Mutations in a nanobody designed against the flagellar protein FliJ

The nanobody covered a mostly helical surface of FliJ from Hydrocarboniphaga, formed by two helical stretches and part of the connection between them. This surface mixed aromatic and aliphatic side chains with polar and charged ones. All structures and outcomes described here were predicted computationally and, however plausible, have not been verified by experiment.

Target sequence: MLSAKRLQPIQQLSEQREDAAAEALAEARRQLAQRESQLRELENYREPTGSLTSVELLLNREAFRLKLNEAIAQQRRAIEQSRRVVEQQRQRWLASHRQTQVYDHLAERSREHERQRNEQRAQRDLDELALRSAAPGSPT

Starting nanobody sequence: QVQLVESGGGLVQVGGSLRLSCVVSGSTFSTSVVGWYRQAPGKRREMVADIFSLGITLYAGSVKGRFTISRDNAKKTSYLQMNNVKPEDTGVYYCRLSYDEPYWGQGTQVTVSS

Co-folded model of the target and the binder:
Amino acid sequence: MLSAKRLQPIQQLSEQREDAAAEALAEARRQLAQRESQLRELENYREPTGSLTSVELLLNREAFRLKLNEAIAQQRRAIEQSRRVVEQQRQRWLASHRQTQVYDHLAERSREHERQRNEQRAQRDLDELALRSAAPGSPT
Amino acid sequence: QVQLVESGGGLVQVGGSLRLSCVVSGSTFSTSVVGWYRQAPGKRREMVADIFSLGITLYAGSVKGRFTISRDNAKKTSYLQMNNVKPEDTGVYYCRLSYDEPYWGQGTQVTVSS
């Protein structure tokens, strides 16, 4: 079992790795949110004000609808991929978080063991002092 | 705070060209649709062109083939290139950001003279 002092640099390294994983997860979440915002803009398209009184205008609108629908489908696929990346980064963060918890637990058990040993030594020292103070002096 | 500033307006002769710019600050810009609208005296403000964040464009029928909308996400700027202008293109041109919570600029005057 490593002492608390020897565990400290391992804890620090584990914390740095967990922080990096958390930042990677946050970045993946930001990218997903950006793609979702882009999809909402496409889905929130509203027909411009104006008359649709000619076949040419109707055909132009139909061509735009086809482009818009293709872009929506493409963006939905990109969102699916981004969600898989977020889940991958979440699992990596969880693994690093569990590692940090293990080292934190080991360090706490090492410190508790040292406290118990120190308390036992301090009690023995007090017991020895009491015995010396209670020792009878020579009569004489 | 989101701010939109249009520029590039002015006097232009019939058949000429003019380029309008809209600089956006205080937003992510890159995920928002940008639109150009215009308002002639005594008329309602009307859509001229939209450009979505992914590059899809839409034009009013009266300007299609003559006007081109573009965007530069790095500069947070949208451009409206107006070619072969006509007297009916006269008006105040406004930049709009987003459909959901729209932000508007102050407008820039375009006057087409014969």
């Amino acid at each position: 079992m490593l002492s608390a002092k020897r565990l400290q640099p391992i804890q620090q390294l584990s914390e740095q790795r967990e922080d990096a994983a958390a930042e990677a997860l946050a970045e993946a979440r930001r990218q997903l949110a950006q793609r979702e915002s882009q999809l909402r803009e496409l889905e929130n398209y509203r027909e411009p004000t104006g008359s649709l009184t000619s076949v040419e205008l109707l055909l132009n609108r139909e061509a735009f609808r086809l482009k818009l629908n293709e872009a929506i489908a493409q963006q939905r696929r990109a969102i699916e991929q981004s969600r898989r990346v977020v889940e991958q980064q979440r699992q990596r963060w969880l693994a690093s978080h569990r590692q940090t918890q293990v080292y934190d637990h080991l360090a706490e058990r090492s410190r508790e063991h040292e406290r118990q040993r120190n308390e036992q030594r301090a009690q023995r020292d007090l017991d020895e002092l009491a015995l010396r103070s209670a020792a009878p002096g020579s009569p004489t | 705070q989101v701010q939109l500033v249009e520029s590039g307006g002015g006097l232009v002769q019939v058949g000429g060209s003019l380029r309008l710019s809209c600089v956006v600050s205080g937003s992510t810009f890159s995920t928002s649709v940008v639109g150009w609208y215009r308002q002639a005296p005594g008329k309602r403000r009307e859509m001229v062109a939209d450009i979505f964040s992914l590059g899809i464009t839409l034009y009013a029928g009266s300007v299609k083939g003559r006007f081109t909308i573009s965007r530069d996400n790095a500069k947070k700027t949208s451009y409206l290139q107006m070619n072969n202008v006509k007297p009916e293109d006269t008006g105040v041109y406004y930049c709009r950001l987003s459909y959901d919570e729209p932000y508007w600029g102050q407008g820039t005057q375009v006057t087409v003279s014969s």

Residues were numbered sequentially along each chain, not by an antibody scheme. At the start, the binder's CDR2 supplied much of the interface, with Phe52 lying against target Leu42, Tyr45 and Phe64, while CDR1, CDR3 and the framework made further contacts. Each round tested one mutation against the parent sequence, meaning the best design up to that point.

1. S30V, in CDR1, was predicted to leave binding about the same. Binder Ser30 only grazed target Gln34 and Gln38, and valine made similarly faint contact with Gln38. The position appeared too peripheral for a nonpolar side chain to bury useful surface, and serine was retained.

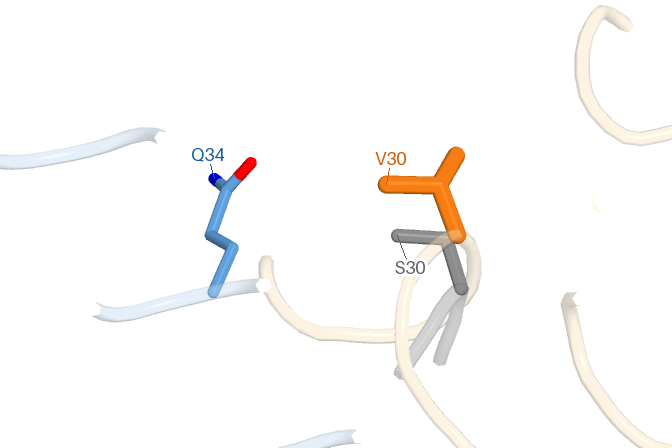
S30V beside target Gln34, with the old side chain in gray, the new one in orange and the target in blue. Throughout, dashed lines are the polar contacts of just the one model drawn; the text follows the consensus of the predictions, so the two can differ.

2. V33H, also in CDR1, had little effect on predicted binding. Binder Val33 had scarcely reached target Glu41, whereas histidine lay against Glu41 and Tyr45 and made a backbone hydrogen bond to Glu41. Binder Ser53 gained hydrogen bonds to target Glu41, and binder Leu54 met target Gln38. However, binder Thr31 lost target Gln34 and Gln38, and binder Leu58 lost target Tyr45. The gains and losses may have cancelled, and the mutation was not kept.

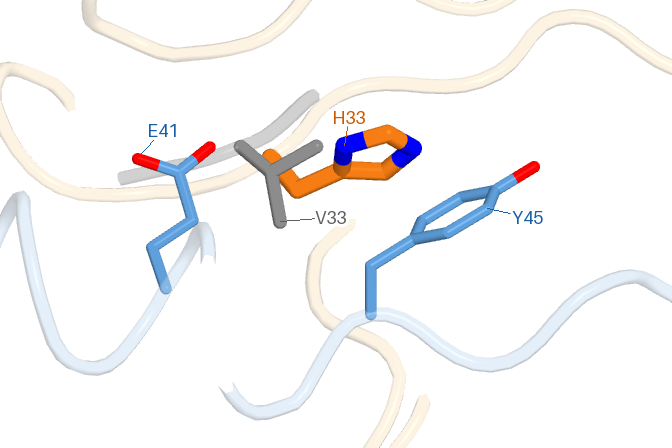
V33H with target Glu41 and Tyr45.

3. L58Y, in CDR2, was predicted to boost binding greatly. Binder Leu58 had rested against target Tyr45 and Phe64, and tyrosine kept both while also reaching Arg61. Elsewhere, binder Leu54 gained contact with target Gln38, and binder Tyr99 met target Arg46 and hydrogen-bonded to its backbone. A broad aromatic ring probably suited this patch, since it can pack with other rings and alongside an arginine. L58Y entered the parent sequence.

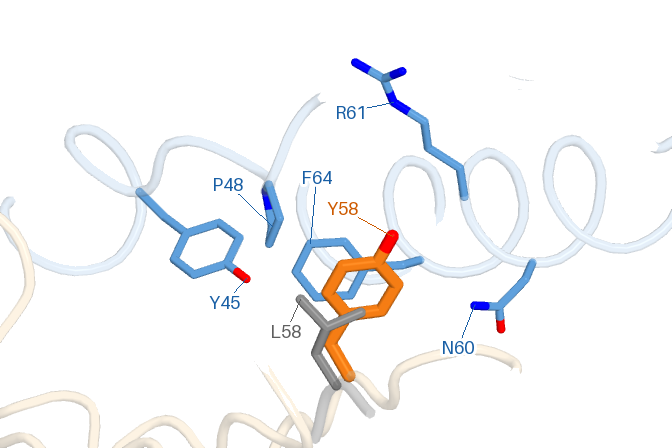
L58Y among target Tyr45, Pro48, Asn60, Arg61 and Phe64.

4. Predicted binding was essentially unchanged by S32N in CDR1. Both serine and asparagine at this binder position merely brushed target Glu41. The amide offered more hydrogen-bonding groups but found no new partner on the target, and the parent sequence stayed as it was.

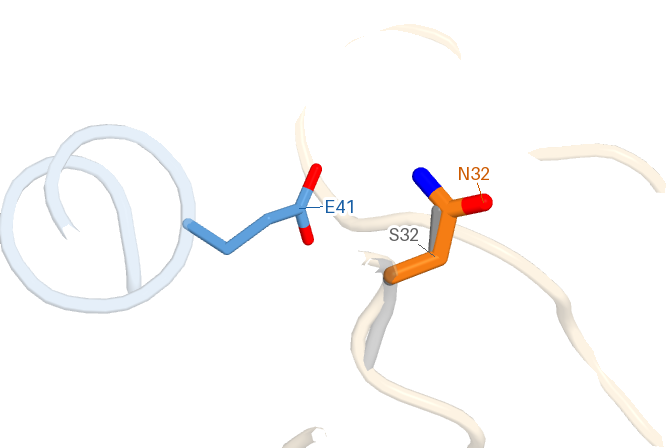
S32N next to target Glu41.

5. F52Y, in CDR2, was predicted to diminish binding sharply. Binder Phe52 had nestled among target Glu41, Leu42, Tyr45 and Phe64. The variant could not be placed reliably on the target, so its contacts were unknown. The added hydroxyl may have lacked room or a hydrogen-bond partner in this largely nonpolar site. Phenylalanine was retained.

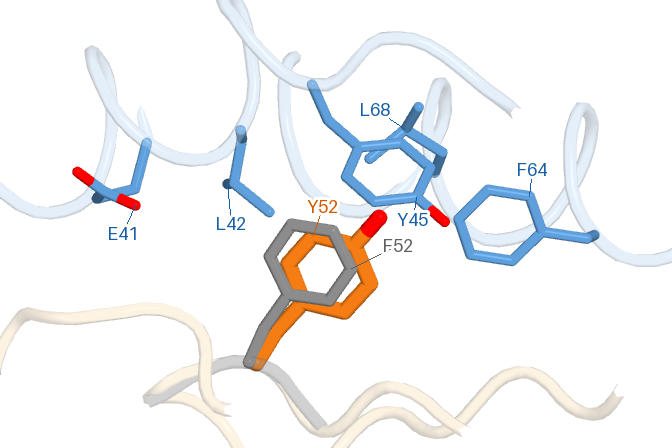
F52Y laid onto the earlier design's pose, with target Glu41, Leu42, Tyr45, Phe64 and Leu68.

6. The CDR2 mutation I56K greatly diminished predicted binding. Binder Ile56 had made a nonpolar contact with target Ala71, and no dependable bound arrangement emerged for lysine. Burying a charge there would plausibly have been costly, particularly near the positively charged target Lys67. The mutation was discarded.

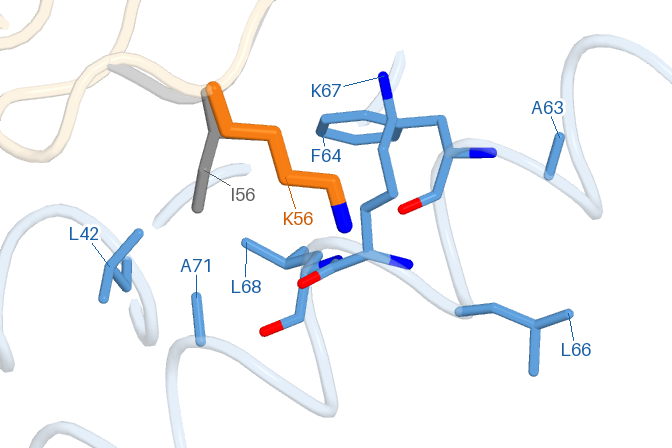
I56K superimposed on the earlier design's pose, with target residues including Phe64, Lys67, Leu68 and Ala71.

7. Y58M was predicted to diminish binding by a large margin. Where binder Tyr58 had spanned target Tyr45, Arg61 and Phe64, methionine reached only Phe64. Binder Asp50 also lost its hydrogen bond and packing with target Tyr45, and binder Tyr99 lost its bond to the backbone of target Arg46. A slender, flexible chain apparently could not replace the ring, and tyrosine stayed.

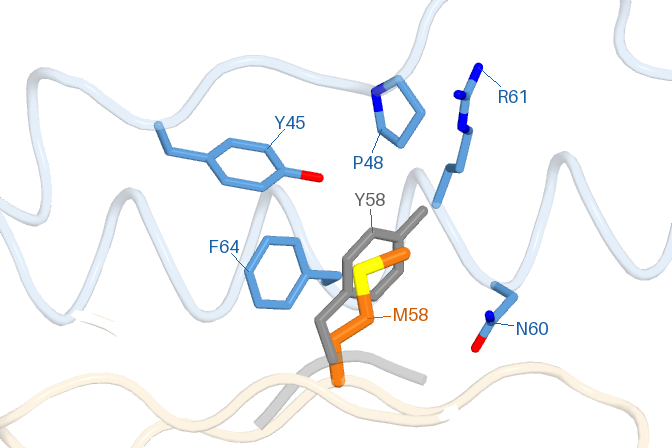
Y58M with target Tyr45, Pro48, Asn60, Arg61 and Phe64.

8. With S30Q, predicted binding held roughly steady. Glutamine at binder position 30 only skimmed target Gln38, as serine had. Together with round 1, this suggested that neither a nonpolar nor a longer polar side chain had much to engage at this edge. The parent sequence was unchanged.

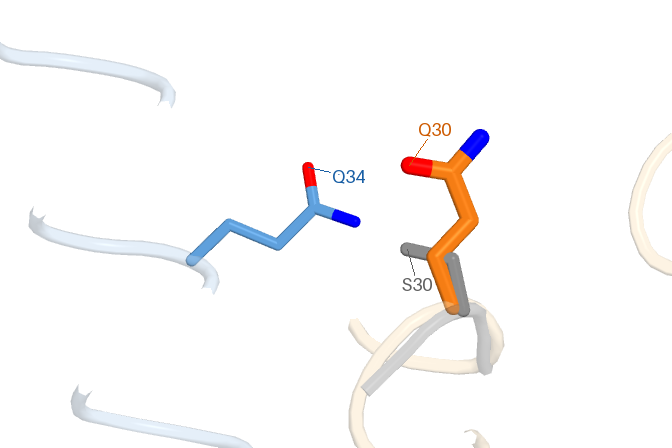
S30Q near target Gln34.

9. Y99R, in CDR3, was predicted to boost binding. Binder Tyr99 had lain against target Tyr45 and Arg46 and hydrogen-bonded to the Arg46 backbone, whereas arginine made no persistent contact with the target. Binder Asp100 also lost its hydrogen bond to target Asn44. In exchange, binder Val33 gained packing with target Tyr45, and binder Phe52 with target Leu68. The arginine's own contacts did not explain the improvement, although removing the tyrosine may have let the central residues settle more closely. Y99R was carried forward alongside L58Y.

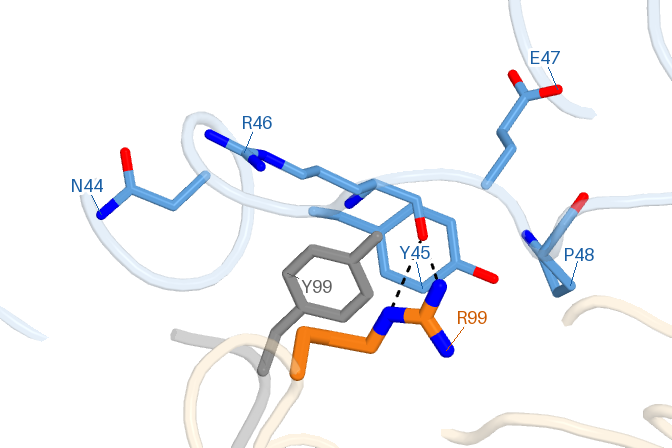
Y99R beside target Asn44, Tyr45, Arg46, Glu47 and Pro48.

10. Y58M, now tested in the parent sequence containing Arg99, was predicted to diminish binding severely. Methionine again kept target Phe64 but gave up Tyr45 and Arg61. This time no contacts were lost elsewhere, which pointed more directly to the packing of binder Tyr58 as what mattered. The mutation was not adopted.

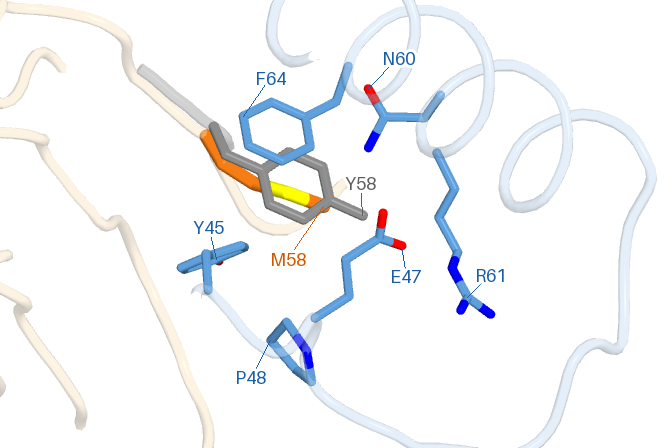
Y58M among target Tyr45, Glu47, Pro48, Asn60, Arg61 and Phe64.

11. T31P, in CDR1, made no appreciable difference to predicted binding. Binder Thr31 had touched target Ser37, and proline touched both Ser37 and Gln38, but binder Val33 lost its backbone hydrogen bond to target Glu41. Proline restricts the backbone, so a small shift in the loop may have offset the added packing. Threonine was kept.

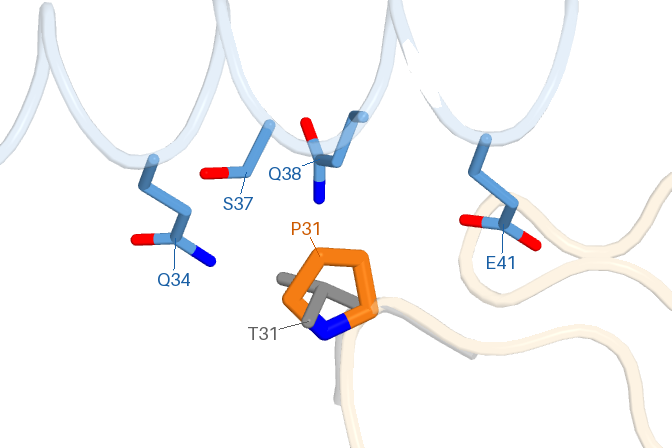
T31P with target Gln34, Ser37, Gln38 and Glu41.

12. S32K was predicted to diminish binding. Like binder Ser32, lysine made only glancing contact with target Glu41, forming no salt bridge despite the opposite charges. Binder Thr31 gained contact with target Gln34, while binder Val33 lost target Tyr45. Because asparagine had been tolerated here, the greater length or the charge of lysine may have disturbed the seating of CDR1. Serine remained.

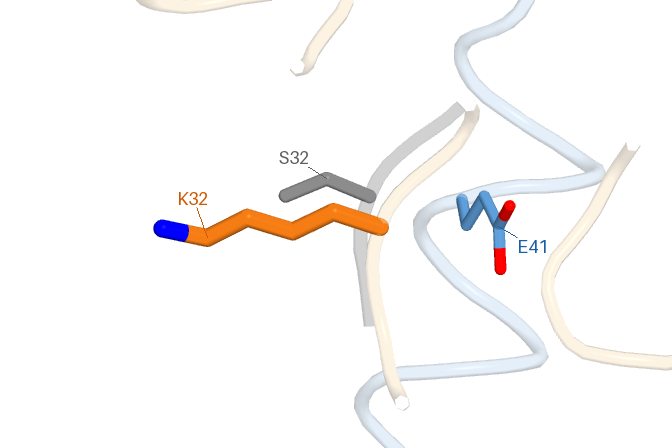
S32K beside target Glu41.

13. Predicted binding was diminished by V33N. In this parent sequence, binder Val33 lay against target Glu41 and Tyr45 and made a backbone hydrogen bond to Glu41. Asparagine preserved the Glu41 interactions but lost Tyr45, although binder Thr31 gained target Gln34 and Gln38. A small polar amide was probably a poorer partner for the target's ring than valine, or than the histidine tolerated in the starting design. Valine was retained.

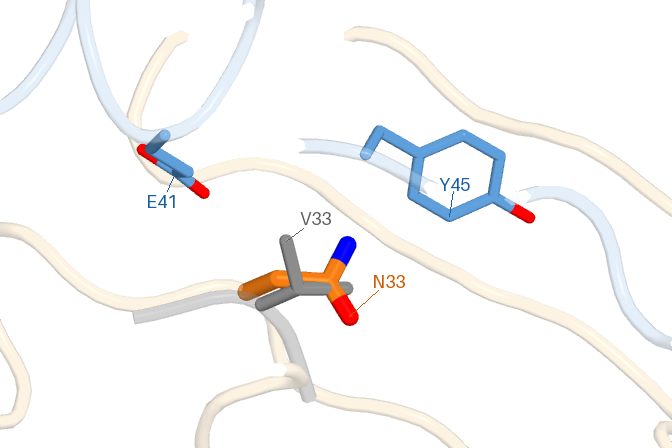
V33N next to target Glu41 and Tyr45.

14. For I56F, the prediction was diminished binding. Binder Ile56 had contacted target Ala71, whereas phenylalanine lay against Phe64, Lys67 and Leu68 instead. Binder Phe52 lost target Leu68, and binder Thr57 lost its backbone hydrogen bond to target Lys67. The larger ring seemed to make its contacts at its neighbors' expense. Taken with round 6, this suggested a need for a nonpolar residue of moderate size, and isoleucine stayed.

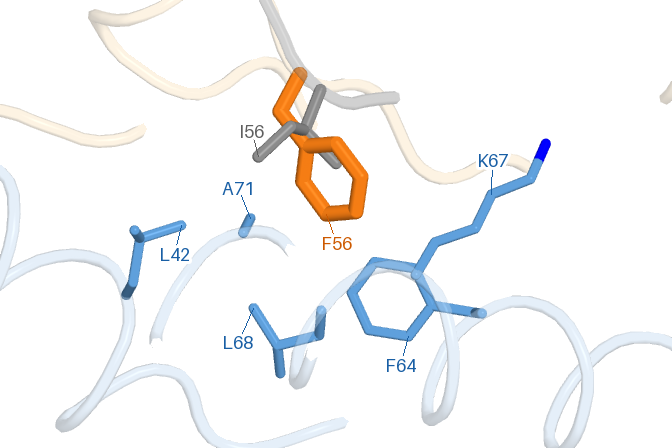
I56F among target Leu42, Phe64, Lys67, Leu68 and Ala71.

15. Y58L, a return to the starting residue, was predicted to diminish binding greatly. Leucine still met target Tyr45 and Phe64 but not Arg61. Backbone hydrogen bonds from binder Thr57 to target Lys67 and from binder Tyr59 to target Asn60 also disappeared. The result mirrored round 3 and suggested that tyrosine, which was kept, also helped hold the adjoining backbone against the target.

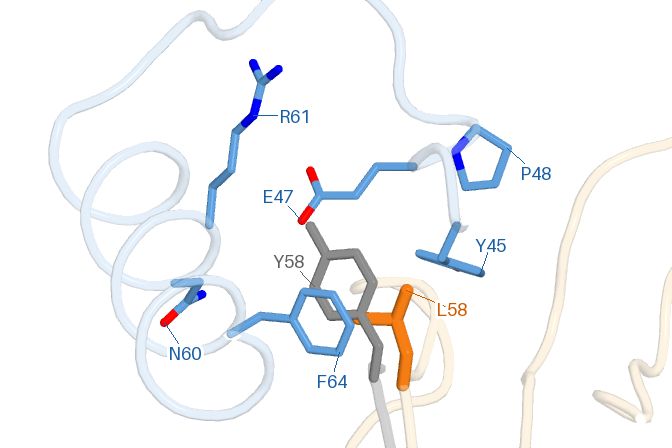
Y58L with target Tyr45, Glu47, Pro48, Asn60, Arg61 and Phe64.

16. S53N, in CDR2, sharply diminished predicted binding. Binder Ser53 had hydrogen-bonded to target Glu41 through both its backbone and its side chain, whereas the variant yielded no trustworthy complex. A short hydroxyl side chain can grip a carboxylate together with the adjacent backbone, a geometry that the longer amide probably could not reproduce. The mutation was rejected.

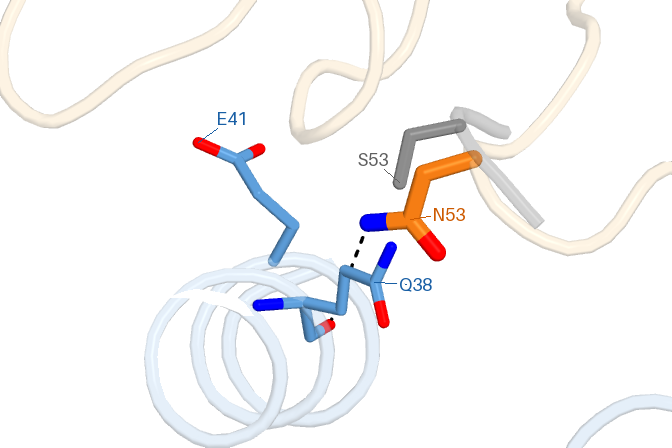
S53N near target Gln38 and Glu41.

17. S53R was predicted to diminish binding severely. Arginine could in principle have replaced the hydrogen bonds of binder Ser53 with a salt bridge to target Glu41, but the variant's position on the target was too uncertain to assign contacts. As with asparagine, lack of room was a plausible cause, and serine was retained.

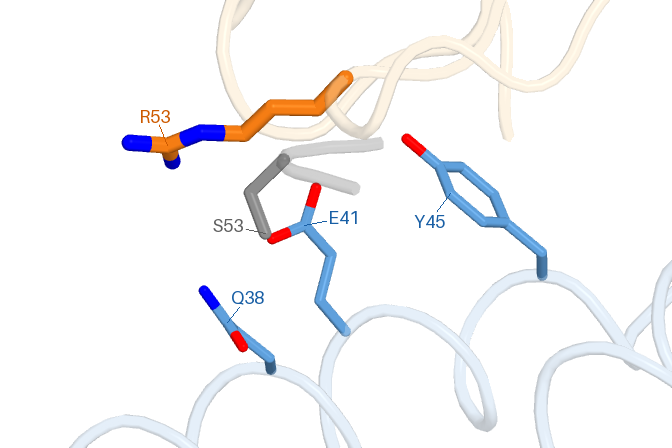
S53R with target Gln38, Glu41 and Tyr45.

18. With Y58I, predicted binding was greatly diminished. Binder Tyr58 had bridged target Tyr45, Arg61 and Phe64, while the isoleucine variant had no reliable placement. Shorter and branched near the backbone, isoleucine presumably could not cover this patch, consistent with the results for leucine and methionine. The parent sequence was kept.

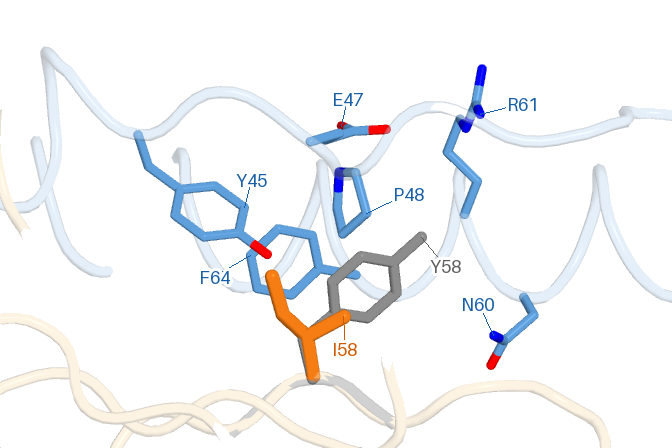
Y58I laid onto the earlier design's pose, with target residues including Tyr45, Arg61 and Phe64.

The best design overall emerged in round 9 and carried L58Y and Y99R. It was predicted to bind far better than the starting nanobody, and its interface was modelled with confidence.

Final nanobody sequence: QVQLVESGGGLVQVGGSLRLSCVVSGSTFSTSVVGWYRQAPGKRREMVADIFSLGITYYAGSVKGRFTISRDNAKKTSYLQMNNVKPEDTGVYYCRLSRDEPYWGQGTQVTVSS

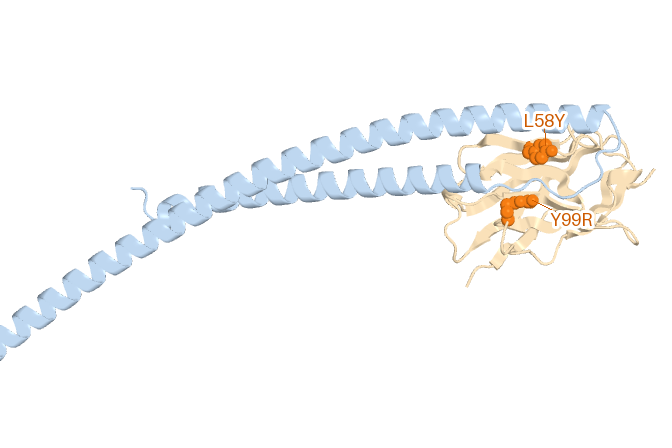
The whole final complex, with the target in pale blue, the binder in pale orange and the side chains introduced by L58Y and Y99R as orange spheres.

Overall, the predictions favored a binder whose CDR2 covered the aromatic patch at target Tyr45 and Phe64 while hydrogen-bonding to target Glu41. Binder position 58 was best served by tyrosine, which also reached target Arg61, and position 52 by phenylalanine, with no added hydroxyl. Binder position 53 favored the small hydrogen-bond donor serine, and position 56 the compact, nonpolar isoleucine against target Ala71. Around this core, binder Asp50 hydrogen-bonded to target Tyr45, binder Thr57 to target Lys67, and binder Tyr59 and Lys64 to target Asn60, while binder Met47 rested on target Pro48.

Elsewhere in the binder, the predictions favored a residue at position 33 able to pack against target Tyr45, and arginine over tyrosine at position 99, apparently for indirect reasons. Binder positions 30 and 31 tolerated the mutations tried without benefiting. The binder changes to avoid, according to the predictions, were aliphatic residues or methionine at 58, tyrosine at 52, larger side chains at 53, lysine or a bulky ring at 56, asparagine at 33 and lysine at 32. Neither a positive charge near target Glu41 nor extra contacts at one residue ensured a predicted gain, so the favored design was one in which the central packing and hydrogen bonds held together.